Q: The target is the chemotaxis phosphatase CheX-like domain-containing protein from Thermodesulfobacteriota.

Target sequence: MDLDLQKQIIDSTQAVFDTMLMMPLTPGMSLAEKVYEFKNSISGMLGFAGEIQGMLTIHCPQEVAFAITSALLGMDVDEVDADVKDTVGEMANMILGGIKDGFTEHGVEINLAVPTVLAGRSYRVSGMDDASWTTVPFYLDEGELLVELKLKAPK

Starting minibinder: SKIELIPPSVTVFKDDEFDEENSATVTLPSPIDLDGDGVSYNPPSQEELDEVLEKVKNGETGISFEITDLPPEEQQEFLDKLIEAIEAQ

Computed backbone of the complex, before any changes:
Amino acid sequence: MDLDLQKQIIDSTQAVFDTMLMMPLTPGMSLAEKVYEFKNSISGMLGFAGEIQGMLTIHCPQEVAFAITSALLGMDVDEVDADVKDTVGEMANMILGGIKDGFTEHGVEINLAVPTVLAGRSYRVSGMDDASWTTVPFYLDEGELLVELKLKAPK
Amino acid sequence: SKIELIPPSVTVFKDDEFDEENSATVTLPSPIDLDGDGVSYNPPSQEELDEVLEKVKNGETGISFEITDLPPEEQQEFLDKLIEAIEAQ
């Protein structure tokens, strides 16, 4: 069975932005090097397990998170608050939900944890250092967001 | 039943220099219910959690700790407090 992780990330992320947010989104090429340090950003972190184990992370510069929250709630957003954090957590849920559906179509079942959201001025996100990783950048007018999928090596 | 993944670590810095000597690191487990019978938690005491936050508020630097077995809502609340404490310095 062959899981094209870049395709799964792109398909799910674009579907969420197209159907729930109606925001234009341009995928980029998978990154060659990890990005793990962030400034003035919000990250959603969501673990999963089942036939494979891993973690999905979405990293948004705050301006991108504001734009997403504004689109979802139909109001101006210009500071980090509970609504912005909840939005990023729900984005992680929706994106991984679409990836889960793609995995199911390939005969792989997973269960999702609950997202954890980090909003900070300067921070690093690390973990699952032995995992394989795929990170896809997505471009909006407001900036660049990253969707990262880490998978634990098969046993 | 639950499975604990290798959890993410989050390092929050006092400033934008990414100097680990001016940071706090926390590990955030995300247990998953594989059997549908719920996840059981055995969290640290509130006193243990408060002690960690007080160390950060008192300006201890280059610290690392693992906060395990918190329900998701409590884990999120603790993380928010930790970030607030570090960034207030």

A: All structures and binding effects here come from computation, not measurement.

Q: What is the expected binding outcome of p.Phe13Ser/p.Gln76Leu in the binder?

A: Probably diminished binding. Ser13 keeps the backbone pairing with target Ser122 but loses the ring's packing against Tyr123 and Arg124. On the binder's second helix, Leu76 touches target Thr116 and Val117 but cannot make glutamine's hydrogen bond to the Val117 backbone. Either loss could matter. The starting design remains the template.

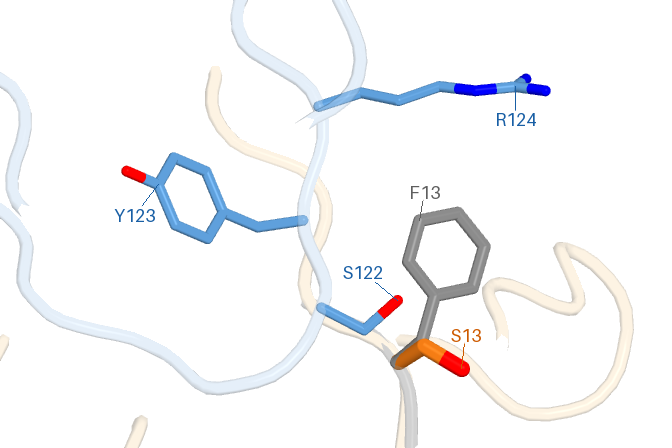
The p.Phe13Ser site beside target Ser122, Tyr123 and Arg124, with the old side chain gray, the new one orange and target residues blue. In every panel, a dashed line is a polar contact in that particular model; the discussion ignores those that don't recur across predictions.

Q: Is p.Leu5Phe/p.Lys14Trp/p.Asp33Leu/p.Gln76Leu favourable or unfavourable for binding?

A: Strongly unfavourable, by prediction. No reliable bound arrangement emerges, so the new contacts are unknown. In the template, binder Leu5 rests on target Gly47, Phe48 and Gln53, where a ring might crowd, and Gln76 supplies a hydrogen bond that leucine cannot. No single mutation can be blamed.

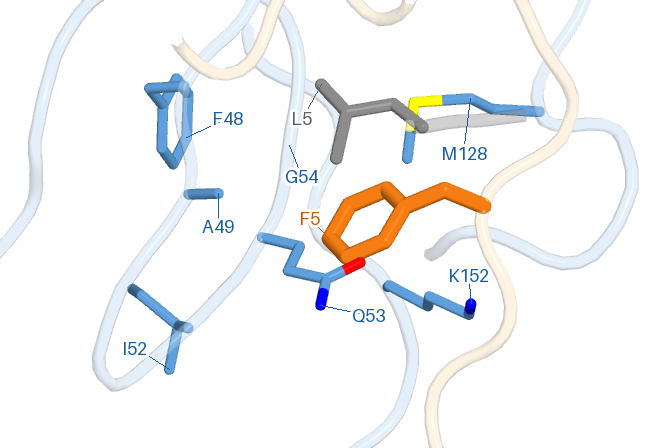
The p.Leu5Phe site, overlaid on the template's pose, near target Phe48, Ala49 and Gln53.

Q: How does p.Val12Tyr/p.Glu87Gln affect predicted binding?

A: Negatively. Binder Tyr12 gains packing on target Tyr123, while Gln87 keeps its hydrogen bonds to Arg121 but loses the salt bridge. Binder Leu79 and Ile83 also leave target Leu118, and Val10 leaves Met45. The lost charge and loosened hydrophobic patch may outweigh the aromatic contact.

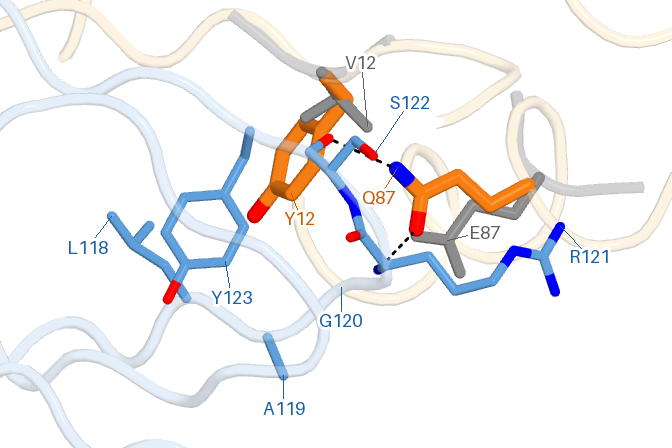
The p.Glu87Gln and p.Val12Tyr sites along target Leu118 to Tyr123.

Q: Is the p.Ser9Thr/p.Lys14Val mutant worse at binding than the template?

A: No, it is predicted to be better, and it becomes the template. The contacts do not explain why: binder residue 9 still pairs with the backbone of target Ser126, and residue 14 still only grazes Arg121. Threonine's branched side chain may steady the strand, or removing lysine may ease repulsion from the arginine.

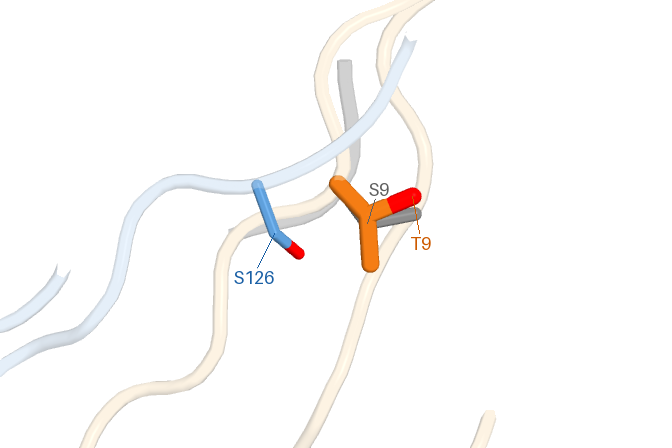
The p.Ser9Thr site opposite target Ser126.

Q: What should be expected of p.Leu34Phe/p.Glu87Lys?

A: Probably much weaker binding. In a binder loop, Phe34 extends leucine's contact with target Ala49 to Gly50 and Asn111. Lys87, however, loses glutamate's packing and hydrogen bonds with target Arg121. Placing a positive charge near that arginine is a plausible cause.

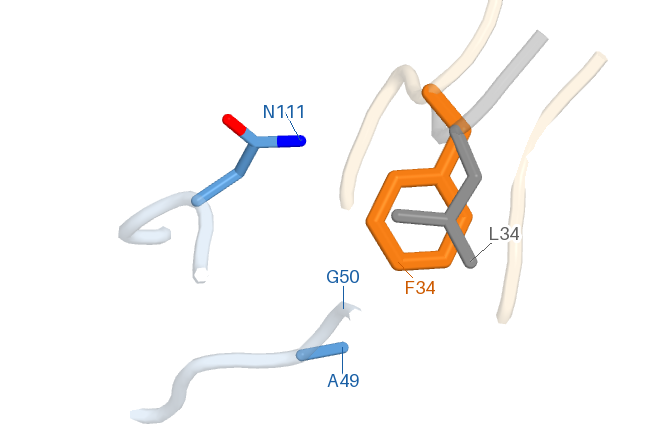
The p.Leu34Phe site with target Ala49, Gly50 and Asn111.

Q: Does p.Phe18Leu/p.Asp80Glu favour or disfavour binding?

A: It is predicted to disfavour it. The binder's Phe18 loop residue lies against target Glu37, Lys39, Ser122 and Tyr123, whereas leucine only brushes Glu37 and Ser122. Glu80 preserves the salt bridge to target Lys85, so losing the broad ring seems the likelier cost.

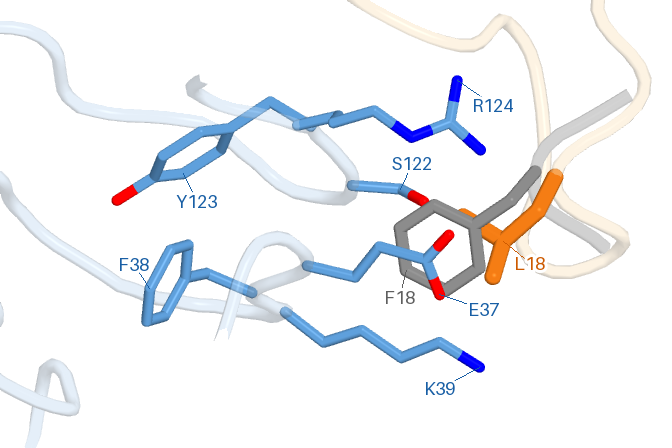
The p.Phe18Leu site near target Glu37, Lys39, Ser122 and Tyr123.

Q: What is the effect of p.Pro72Asn/p.Glu87Pro?

A: Negative, as modelled. Binder Asn72 touches target Val114 just as proline does. Pro87 has no lasting hold on Arg121, and binder Phe18 slips off target Tyr123. Proline lacks both a carboxylate and a backbone NH, so it seems poorly suited to this polar attachment.

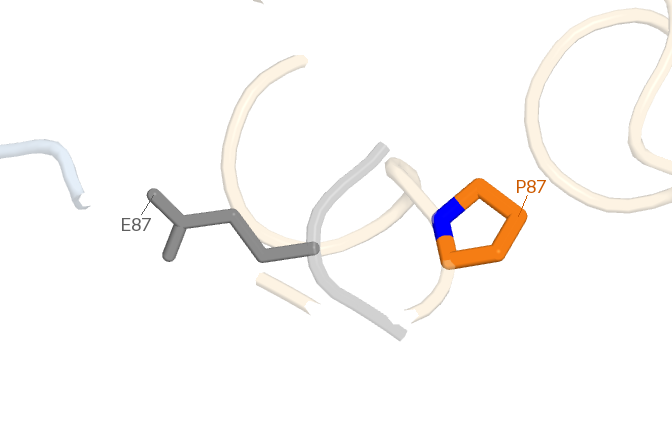
The p.Glu87Pro site, with the old binder overlaid on the new pose and no target residue close enough to draw.

Q: Does p.Phe18Tyr/p.Glu87Lys bind worse than the template?

A: Yes, far worse in the prediction. Neither new side chain settles on the target, so both the packing around target Lys39 and residue 87's grip on Arg121 disappear. Binder Asp16 picks up a salt bridge to Arg121, apparently without compensating. Tyrosine's hydroxyl may fit poorly, but Lys87 clouds that reading.

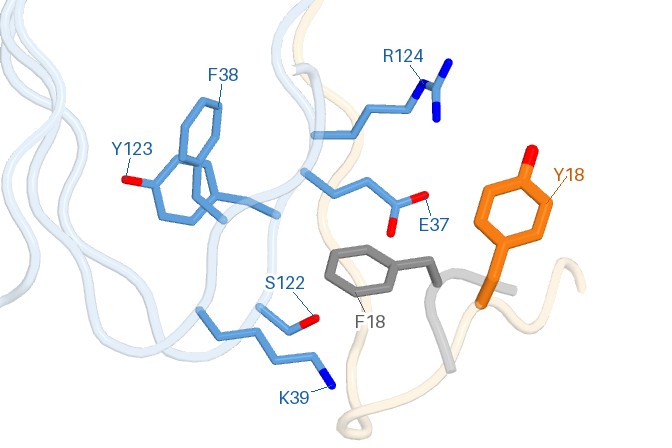
The p.Phe18Tyr site near target Glu37, Lys39, Ser122 and Tyr123.

Q: What binding outcome is expected for p.Glu4Tyr/p.Leu34Phe?

A: Probably about unchanged, and the template stays. Binder Glu4 only skims target Gln53, and tyrosine finds no stable partner. Phe34 trades target Ala49 for Asn111. Its apparent tolerance here suggests that Lys87 drove the drop when those two were combined.

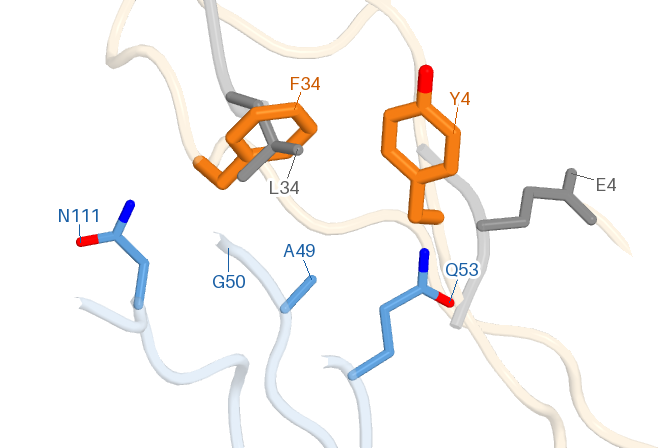
The p.Leu34Phe and p.Glu4Tyr sites with target Ala49, Gly50, Gln53 and Asn111.

Q: Would p.Ile3Met/p.Asp15Glu/p.Leu34Asp/p.Leu79Gly be favourable or unfavourable?

A: Very unfavourable, according to the model, which cannot place this mutant with confidence. Binder residues 3 and 15 are marginal contacts in the template, but Leu34 covers target Ala49 and Leu79 covers Leu118. Aspartate and glycine remove those hydrophobic side chains, and glycine may also destabilize the helix.

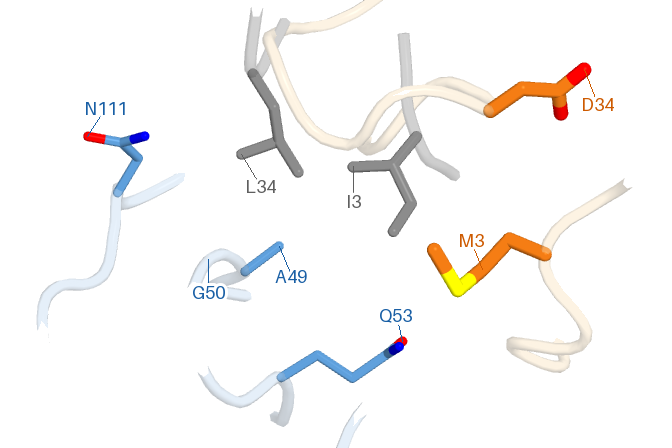
The p.Leu34Asp and p.Ile3Met sites, overlaid on the template's pose, near target Ala49, Gly50, Gln53 and Asn111.

Q: How would you sum up the effect of p.Ile6Glu/p.Leu79Ile/p.Asp80Glu/p.Glu87Arg?

A: Sharply negative, by prediction, with no dependable complex to inspect. Glu6 puts a charge where the binder's isoleucine meets target Met128, and Arg87 reverses the charge facing target Arg121. Both look more disruptive than the conservative swaps at 79 and 80, though none is tested alone.

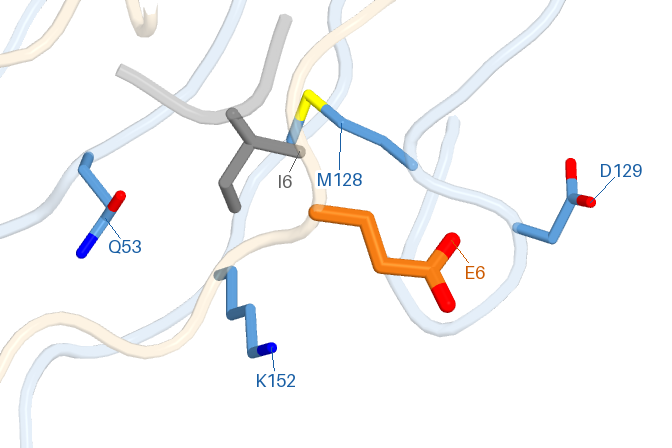
The p.Ile6Glu site, overlaid on the template's pose, near target Gln53, Met128, Asp129 and Lys152.

Q: Is p.Thr9Gln/p.Asp15His/p.Asp16His/p.Asp80Tyr a worse binder than the template?

A: Yes, it is predicted to be much worse, and its position on the target is uncertain. It removes the binder aspartates that form salt bridges, Asp16 with target Lys39 and Asp80 with Lys85, and alters the strand opposite Ser126. Shedding several acids near basic target residues may be too costly.

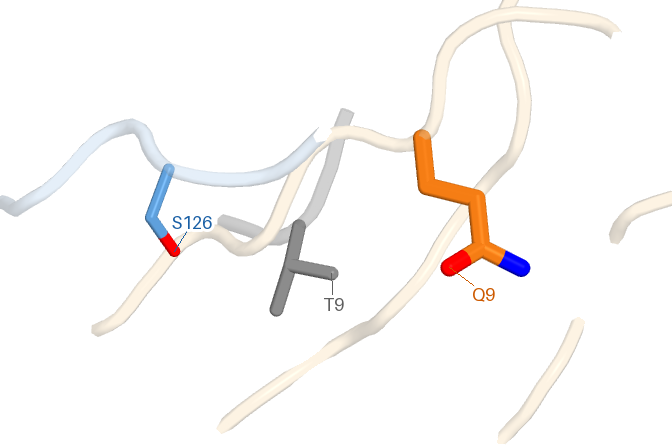
The p.Thr9Gln site, overlaid on the template's pose, opposite target Ser126.

Q: What is the expected outcome of p.Ser30Gln/p.Asp80Tyr?

A: Probably improved binding, making this the template. Binder Ser30, on a strand, scarcely reaches target Ala113 and Val114. The longer glutamine packs on Ala113 and hydrogen-bonds to Thr116 and to the backbones of Met45, Gly47 and Val114. Tyr80 replaces the salt bridge to target Lys85 with packing. The new hydrogen bonds are the likelier benefit, although the mutations come together.

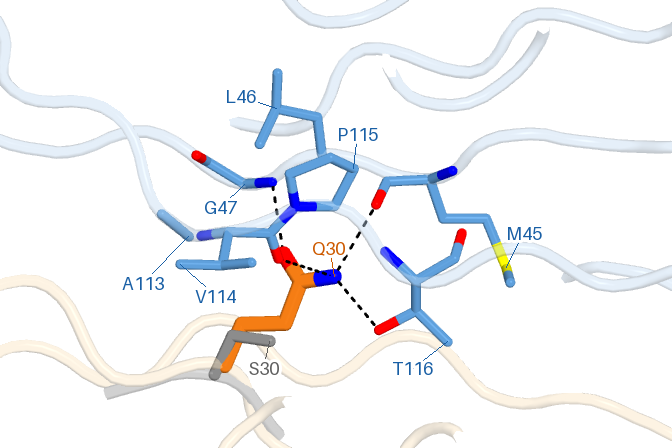
The p.Ser30Gln site among target Met45, Gly47, Ala113, Val114 and Thr116.

Q: Is p.Glu4Leu/p.Pro7Ser/p.Val12Leu/p.Tyr80Asp favourable or unfavourable?

A: Favourable, as computed, and all four carry into the template. Binder Leu4 gives up a hydrogen bond to target Gln53 and packs against it and Ala49. Leu12 reaches target Leu118, which valine hardly touches. Asp80 restores the salt bridge to Lys85, while Ser7 stays peripheral. Added hydrophobic cover and the recovered charge pair could both contribute.

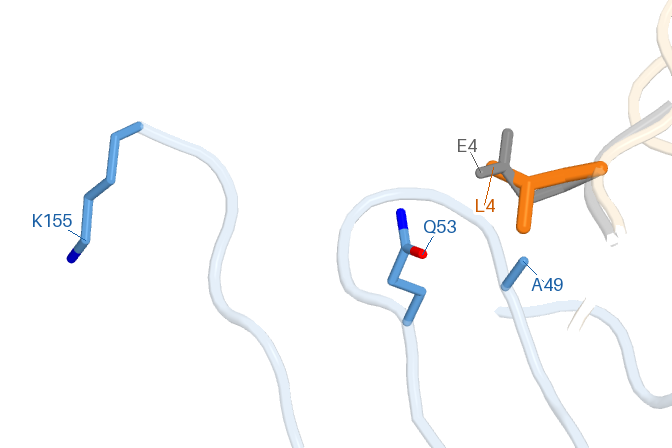
The p.Glu4Leu site with target Ala49, Gln53 and Lys155.

Q: What does p.Ile6Gln/p.Phe13Ile do to predicted binding?

A: Negative, and strongly so. Binder Gln6 loses isoleucine's packing on target Gly47, Gln53 and Met128, and nearby Leu4 also lets go. Ile13 retains the backbone pairing and touches target Ser122 and Tyr123, but misses Arg124. Position 6 seems to need a nonpolar side chain, and 13 a larger, flatter one.

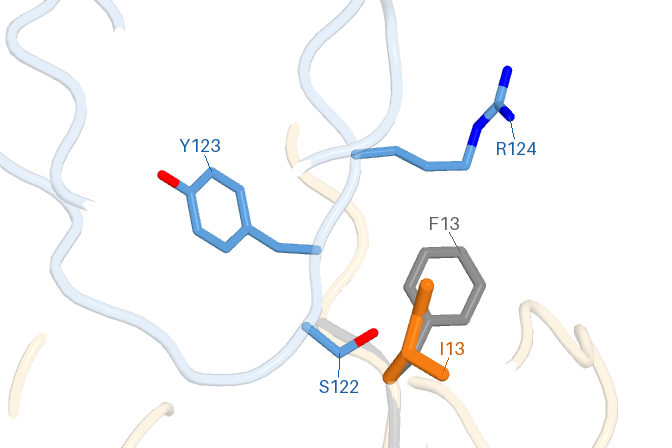
The p.Phe13Ile site beside target Ser122, Tyr123 and Arg124.

Q: Which design is best overall?

A: The one carrying p.Glu4Leu/p.Pro7Ser/p.Ser9Thr/p.Val12Leu/p.Lys14Val/p.Ser30Gln, with Asp80 back in place. It is predicted to bind far better than the start, with a confidently modelled interface.

Its sequence: SKILLISPTVTLFVDDEFDEENSATVTLPQPIDLDGDGVSYNPPSQEELDEVLEKVKNGETGISFEITDLPPEEQQEFLDKLIEAIEAQ

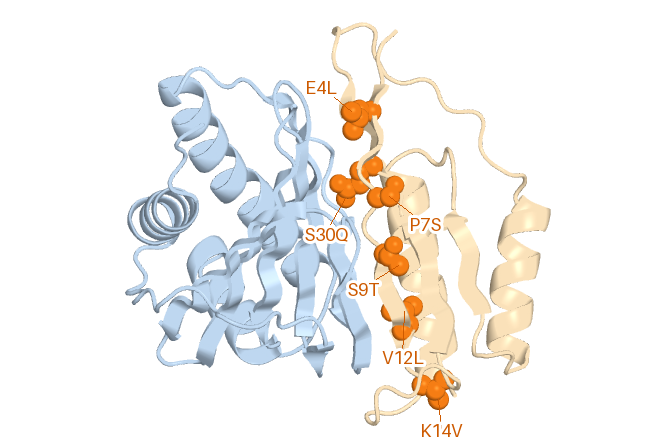
The whole final complex, with the target pale blue, the binder pale orange and side chains that differ from the start as orange spheres.

Q: What does this target want from a binder?

A: The predictions favour a strand whose residues 9, 11 and 13 pair with the backbone of target Ser126, Arg124 and Ser122. Around it they favour hydrophobic side chains: binder Leu4, Ile6, Ile32 and Leu34 over the target's Gly47 to Gln53 region, and Val10, Leu12, Leu79 and Ile83 around Leu118. Phenylalanine is preferred at 13, against target Tyr123 and Arg124, and at 18, against Glu37 and Lys39.

Binder glutamines at 30 and 76 suit the target's available backbone groups. Acids at 16, 20, 80 and 87 complement target Lys39, Arg124, Lys85 and Arg121, although tyrosine at 80 also appears in a mutant with a predicted gain.

The predictions argue against replacing Glu87, especially with a positive residue, making position 6 polar, exchanging either phenylalanine, or stripping hydrophobic bulk from 34 and 79. Every mutant combines mutations, so these preferences for individual positions remain inferences.